# Mutating a minibinder against a CYTH domain protein

The target was a CYTH domain-containing protein from Actinomycetes.

Target sequence: MTREIEVKYRVRDLAALEAALLHRGVRLSPPAHQDDQAYAEQGWTYGQSKLGVTFARLRTQQGRHLFTVKRPLDNAMACFEHETEVTDRAEMHSAIVAMGFYPTVRIVKTRRTSTLKNMTICVDEVEHAGSFVEIERTVHGDENGLAVQEELHAFACSLGLDLERTTETYDSLVRAT

Starting binder sequence: SEVVLSPSDKKRAKKLMKQLKKDSKDPKIIKALRGGLGPDEFKLFKKIMKKVKKGEPYTAQEKLLILQQYNKLMDF

A model of the two together, with the target as the first chain:
Amino acid sequence: MTREIEVKYRVRDLAALEAALLHRGVRLSPPAHQDDQAYAEQGWTYGQSKLGVTFARLRTQQGRHLFTVKRPLDNAMACFEHETEVTDRAEMHSAIVAMGFYPTVRIVKTRRTSTLKNMTICVDEVEHAGSFVEIERTVHGDENGLAVQEELHAFACSLGLDLERTTETYDSLVRAT
Amino acid sequence: SEVVLSPSDKKRAKKLMKQLKKDSKDPKIIKALRGGLGPDEFKLFKKIMKKVKKGEPYTAQEKLLILQQYNKLMDF
Repeated sequence: MTREIEVKYRVRDLAALEAALLHRGVRLSPPAHQDDQAYAEQGWTYGQSKLGVTFARLRTQQGRHLFTVKRPLDNAMACFEHETEVTDRAEMHSAIVAMGFYPTVRIVKTRRTSTLKNMTICVDEVEHAGSFVEIERTVHGDENGLAVQEELHAFACSLGLDLERTTETYDSLVRAT
Repeated sequence: SEVVLSPSDKKRAKKLMKQLKKDSKDPKIIKALRGGLGPDEFKLFKKIMKKVKKGEPYTAQEKLLILQQYNKLMDF
């Protein structure tokens, strides 16, 4: 069983973060613009439980459109999630609405990524919400996820920056603006 | 190192812990959480839910782990 362990921080000084990462040998990828429209099943609203509720996302990145469907804690599995590429964003949007979804938040960001050993590092500039760094690691089987999260946090602290840790999703961060 | 949550994060954390308390009462949700969390994370989740039900304190790190992993299971 694999899963991702993550820590996320708000970044006050993006140039300082880039320099600190480079000093650690982290070479960030070219920026990738992501334009995400999120959707929820009709009948669900913010503040209600997401368990057993279907959500969709339509993401445009570098001319590609990705459709994702997620149902947290499906009865047979921990999480139902499927993703595929579609050719036409506008037609897919209309299809999603026709299937009984409504658009919720739109999240537009520029993401740069890199790896260092077994860590994936994402530096995000999120429209209306600011700059963030996410550090994550895939863990397997019986690995201790708490210990992994502490290691990722220790790495972030080692950068010597004034980072503000957050557990918020980009959905919540964008909606708060 | 110690982590200080922003006021917005504190408010969201309270809401998520309230939702987790409700979710912990449903055996189907507990089974799915066991499948989505690793064994140590699931033990911590259960420990935190016992503390919440008893009104006992839990550490900032326990809260951050569970909230972060819960959000990854529930959100894109």

All structures and binding effects here are model predictions, and experiments might show something different.

## 1. Glutamate 41 to tryptophan

In the binder's third helix, Glu41 formed a salt bridge with target Arg3 and lay against target Gly145, hydrogen bonding to its backbone. Replacing it with tryptophan was predicted to be damaging, so the starting sequence remained the template, the best design so far. The mutant could not be placed reliably on the target. A bulky, uncharged ring was probably a poor substitute for a carboxylate paired with arginine.

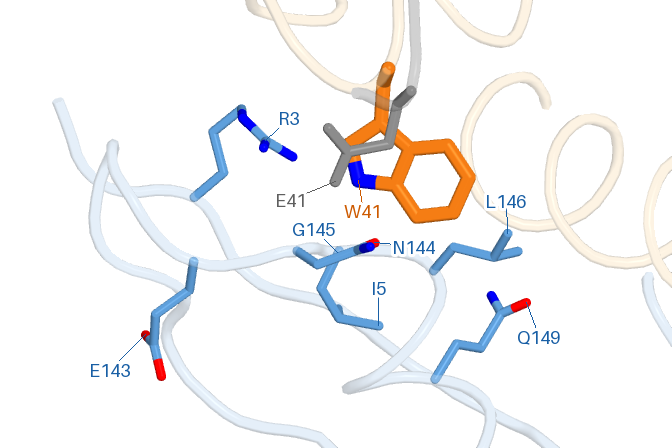
Glutamate 41 to tryptophan, with the old side chain gray, the new one orange and target residues, including Arg3 and Gly145, blue. The close-ups each come from a single predicted structure, whose polar contacts are dashed; the text follows the consensus of the predictions, so the two can differ.

## 2. Leucine 64 to serine

This design put serine in place of Leu64, a fourth-helix residue that rested against target Arg165 and Thr167. The result was a predicted loss, with no dependable model of the complex. Serine may have been too short and polar to cover the carbon-rich parts of those side chains.

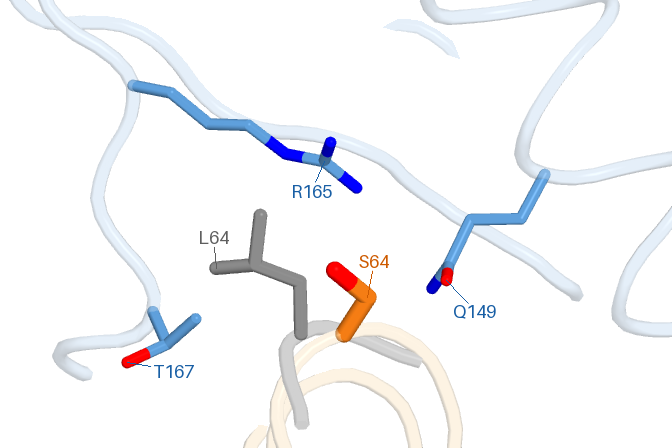
Leucine 64 to serine, beside target Gln149, Arg165 and Thr167.

## 3. Leucine 64 to glycine

Mutating the same leucine to glycine removed the side chain that met target Arg165 and Thr167. This too was predicted to be damaging, and the binding geometry was again uncertain. Glycine can destabilize a helix, but lost hydrophobic packing would explain both substitutions.

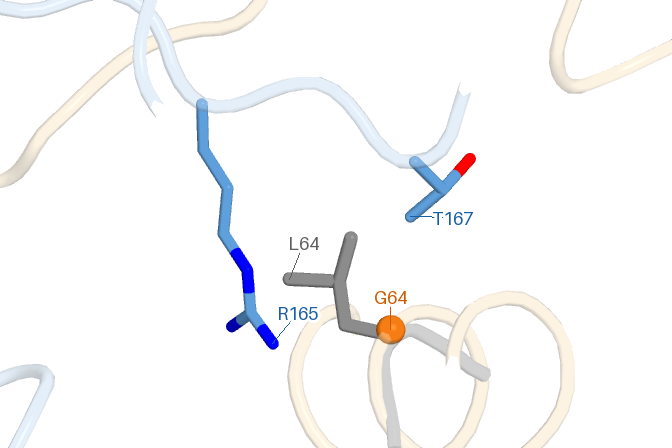
Leucine 64 to glycine, beside target Arg165 and Thr167.

## 4. Aspartate 40 to threonine

Asp40, in the third helix, leaned on target Asn144. Its mutation to threonine brought a predicted gain, and this design became the template.

Thr40 hydrogen bonded to target Arg3 and the backbone of Glu143 and Gly145, while touching Asp142 and Asn144. Binder Leu65 also reached target Gly145. A neutral hydroxyl may have suited this acidic loop better than another negative charge, at least in this binding arrangement.

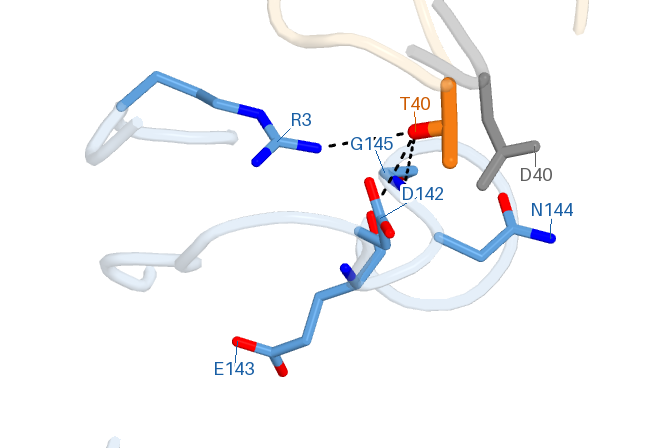
Aspartate 40 to threonine, with target Arg3 and the loop from Asp142 to Gly145.

## 5. Leucine 5 to isoleucine and leucine 65 to phenylalanine

Leu5, in the binder's opening loop, touched target Arg165, while Leu65, in the fourth helix, sat against target Ile5, Gly145, Leu146 and Gln149. Changing them to isoleucine and phenylalanine, respectively, was predicted to be advantageous, and both mutations joined the template.

Ile5 had no persistent target contact, and Phe65 only grazed target Leu146. However, the binder shifted: its Arg12 hydrogen bonded to target Thr167, its Lys31 met target Asp74, and its Glu41 met target Leu146. It gave up links to target Thr166 and Leu73 and a salt bridge to Glu168. The benefit may have come from this repositioning, and neither mutation could be credited alone.

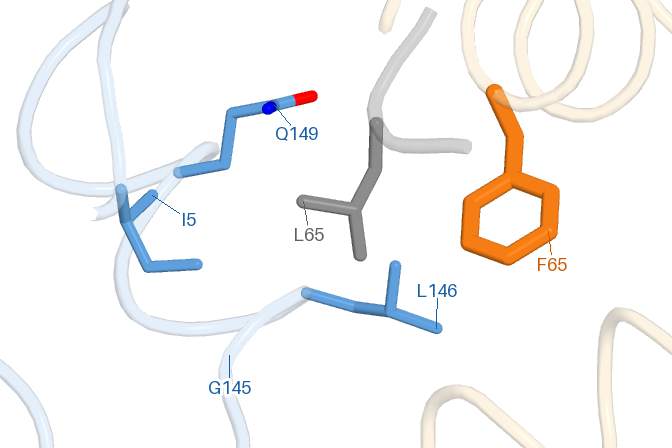
Leucine 65 to phenylalanine, near target Ile5, Gly145, Leu146 and Gln149.

## 6. Threonine 40 to aspartate and asparagine 71 to serine

Binder Thr40, now against target Asn144 and Leu146, reverted to aspartate. Serine also replaced the fourth helix's Asn71, which hydrogen bonded to the backbone of target Thr167 and touched Thr169. The pair was predicted to be tolerated, with little net change, and the template was kept.

Asp40 still met target Asn144, while Ser71 only brushed the two threonines. Threonine's advantage at position 40 may have faded after the shift, or the mutations may have offset each other.

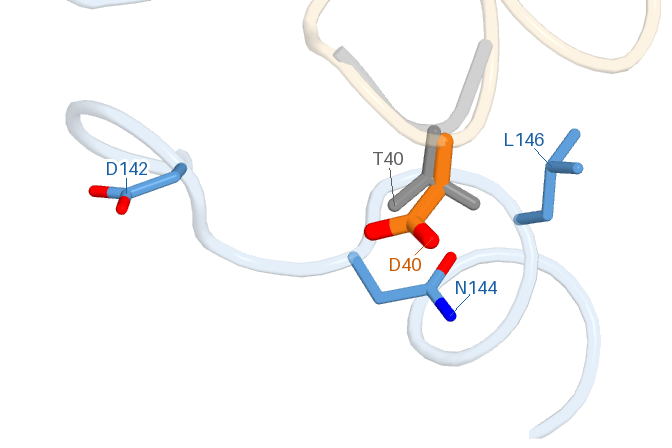
Threonine 40 to aspartate, near target Asp142, Asn144 and Leu146.

## 7. Glutamine 61 to tyrosine

Gln61, in the fourth helix, made only glancing contact with target Leu146. Tyrosine here gave a predicted loss. The ring skimmed target Leu146, Gln149 and Glu150, while binder Glu41 lost its hydrogen bond to target Gly145 and binder Asn71 left target Thr169. The added bulk seemingly disturbed useful contacts and offered little in return.

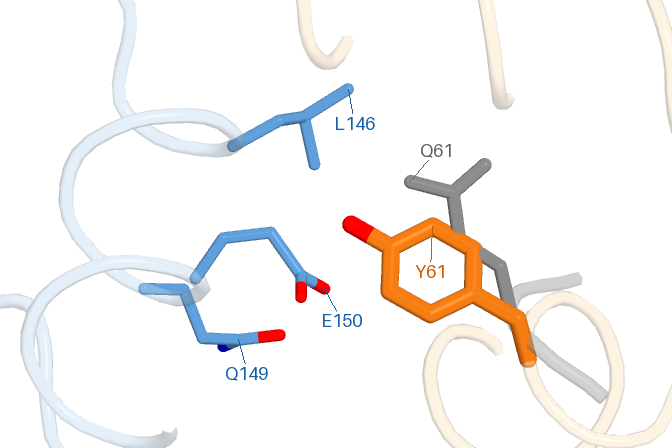
Glutamine 61 to tyrosine, near target Leu146, Gln149 and Glu150.

## 8. Leucine 20 to phenylalanine

Phenylalanine replaced Leu20, a first-helix residue without lasting target contact. A large predicted loss followed. Phe20 did not engage the target either, but binder Lys31 parted from target Asp74, and binder Leu67 from target Thr167. The larger ring may have upset packing between the binder's own helices.

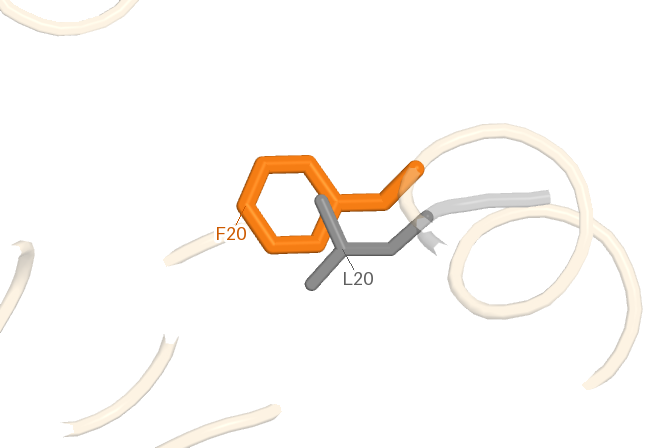
Leucine 20 to phenylalanine, with no target residue close enough to show.

## 9. Valine 52 to alanine

Val52, a third-helix residue without lasting target contact, was shortened to alanine. The mutation was predicted to be advantageous and was carried into the template. Ala52 also stayed off the target, although binder Leu64 gained contact with target Arg165. Alanine favors helices more than valine does, which may have helped, but local contacts did not explain the gain.

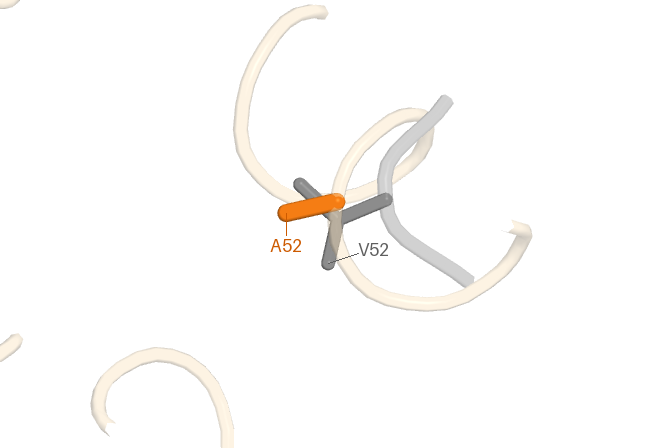
Valine 52 to alanine, with no target residue nearby.

## 10. Aspartate 9 to lysine

In the first helix, Asp9 nestled against target Thr167 and hydrogen bonded to its backbone and side chain, close to the like charge of target Glu168. Switching it to lysine was predicted to be highly damaging.

Lys9 scarcely reached Glu168. Binder Arg12 gained a salt bridge to that glutamate but lost its bond to Thr167, while binder Ser6 and Ser8 lost their links to target Glu164 and Glu168. Aspartate's hydrogen bonds apparently mattered more than relieving charge repulsion.

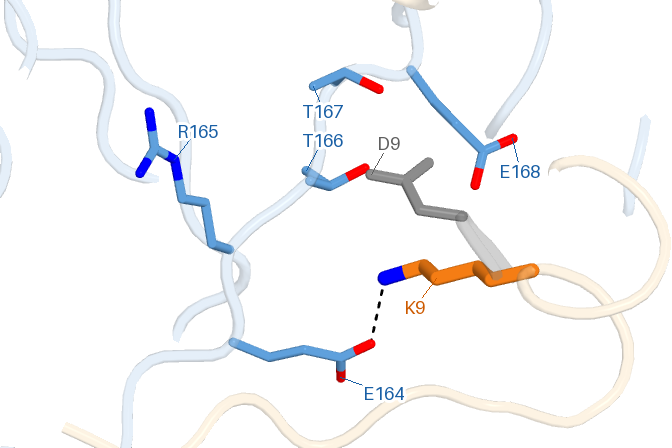
Aspartate 9 to lysine, along the target loop from Glu164 to Glu168.

## 11. Proline 7 to asparagine

Pro7, at the start of the first helix, lightly touched target Glu164. Asparagine in its place produced a predicted loss and held no steady target contact. Farther away, binder Ile29 replaced Ala32 against target Leu51, and the backbone of binder Lys72 and Leu73 bonded to target Lys70. These changes offered no clear explanation, though proline's rigidity may have helped set the start of the helix.

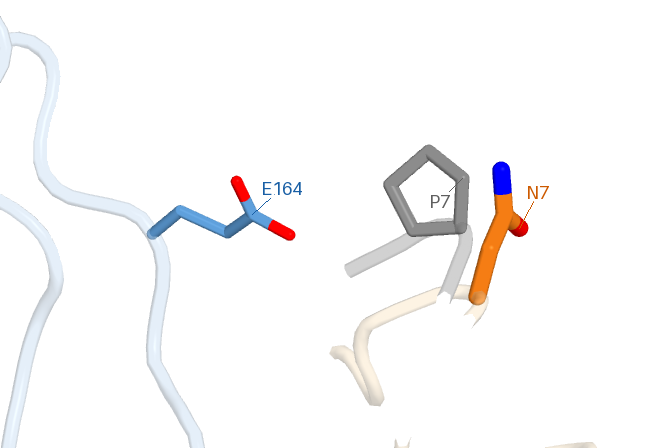
Proline 7 to asparagine, near target Glu164.

## 12. Phenylalanine 65 to leucine and asparagine 71 to serine

Binder Phe65, by now settled against target Leu146, returned to leucine. Serine replaced binder Asn71, which touched target Thr169 and hydrogen bonded to the Thr167 backbone and, through its own backbone, to target Lys50. Together they were predicted to be damaging.

Leu65 had no stable target contact, and Ser71 kept only the Thr167 bond. Binder Leu64 also left target Arg165, and binder Gln68 lost its bond to the target's Glu6 backbone. The smaller side chains probably loosened the fourth helix's fit, though their separate effects were unresolved.

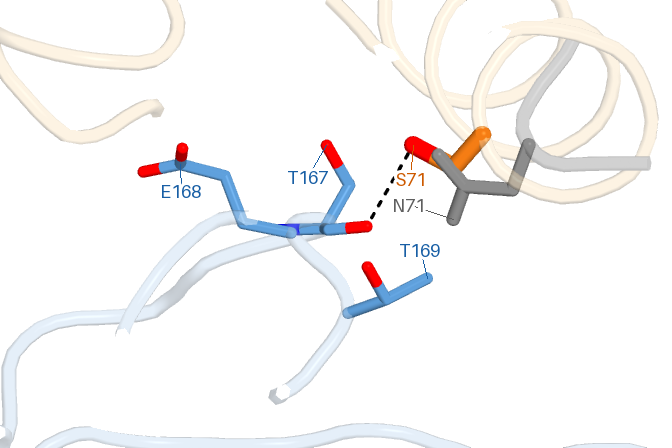
Asparagine 71 to serine, near target Thr167, Glu168 and Thr169.

## 13. Leucine 37 to valine

Leu37, in the loop before the third helix, just brushed target Met1. With valine there, the predicted loss was large, and no trustworthy binding arrangement emerged. So faint a contact hardly explained this. Valine, which branches close to the backbone, may have distorted the loop or its packing within the binder.

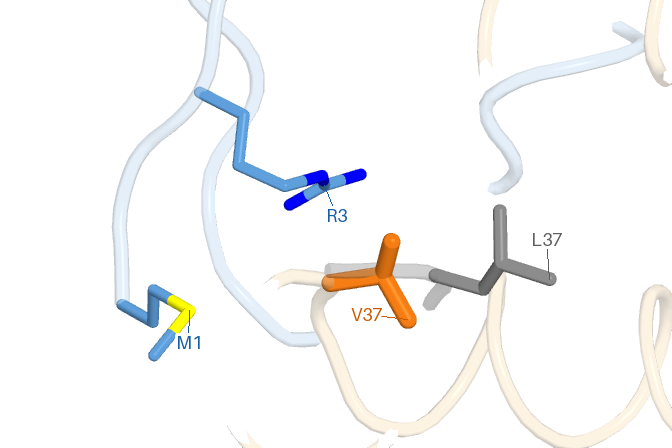
Leucine 37 to valine, near target Met1 and Arg3.

## 14. Serine 24 to valine and aspartate 26 to asparagine

Neither Ser24, in the first helix, nor Asp26, in the following loop, consistently touched the target. Mutating them to valine and asparagine led to a predicted loss. The new residues also stayed clear, yet binder Leu64 and Leu67 lost contact with target Arg165 and Thr167, respectively. One or both mutations may have altered the turn between helices.

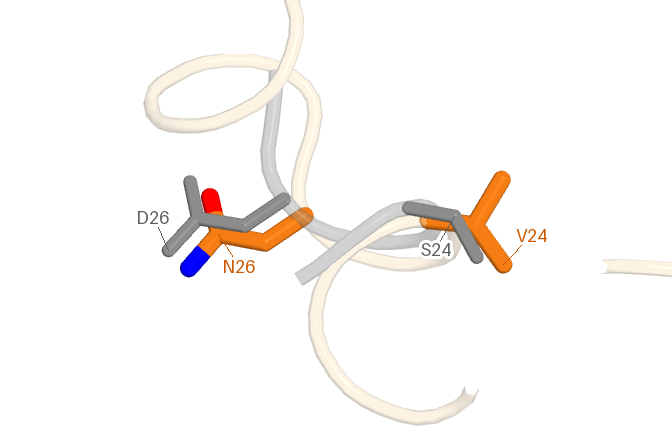
Serine 24 to valine and aspartate 26 to asparagine, with no target residue nearby.

## 15. Aspartate 9 to threonine

Threonine replaced binder Asp9, which hydrogen bonded to the backbone and side chain of target Thr167. The mutation was predicted to be severely damaging.

Thr9 still touched Thr167 and bonded to its backbone, but exchanged the side-chain bond for one to target Thr166. The binder's N-terminus picked up target Gly160 and Tyr9, while its Thr40 left target Leu146 and its Leu64 left Thr167. Together with the lysine result, this suggested a specific need for aspartate's short carboxylate.

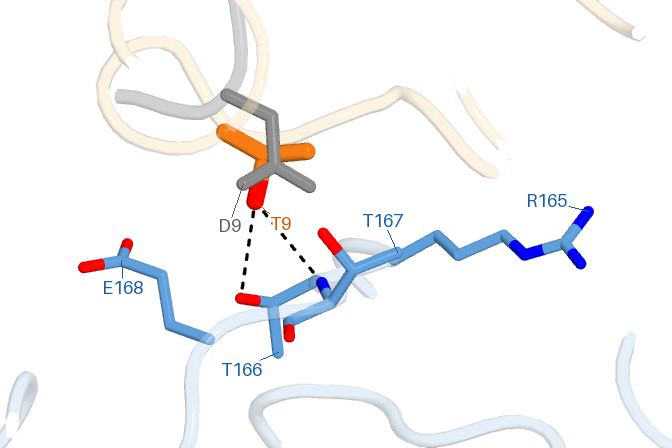
Aspartate 9 to threonine, along the target loop from Arg165 to Glu168.

## The final design and what the predictions favored

Design 9 was the best overall, a large predicted gain over the start. It carried leucine 5 to isoleucine, aspartate 40 to threonine, valine 52 to alanine and leucine 65 to phenylalanine, and its interface was modelled with confidence.

Final binder sequence: SEVVISPSDKKRAKKLMKQLKKDSKDPKIIKALRGGLGPTEFKLFKKIMKKAKKGEPYTAQEKLFILQQYNKLMDF

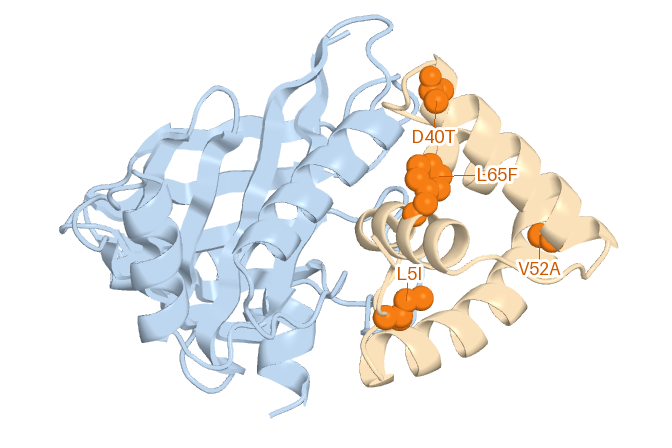
The final complex, with the target pale blue, the binder pale orange and the mutated side chains as orange spheres.

Around target Thr167, the predictions favored a binder with aspartate at position 9 for hydrogen bonding and leucine at 64 for hydrophobic packing, supported by Arg12, Leu67, Gln68 and Asn71. At target Arg3 and Gly145, they favored keeping the binder's charged Glu41. Nearby, neutral Thr40 and aromatic Phe65 on the binder covered target Leu146, although threonine's benefit may have depended on context and phenylalanine was never tested alone.

Within the binder, the predictions favored alanine at 52 and retaining Pro7, Leu20, Leu37 and the Ser24 and Asp26 pair, despite their scant target contact. They argued against shrinking Leu64, adding aromatic bulk at 20, 41 or 61, or replacing Asp9 merely because it sat near another negative charge.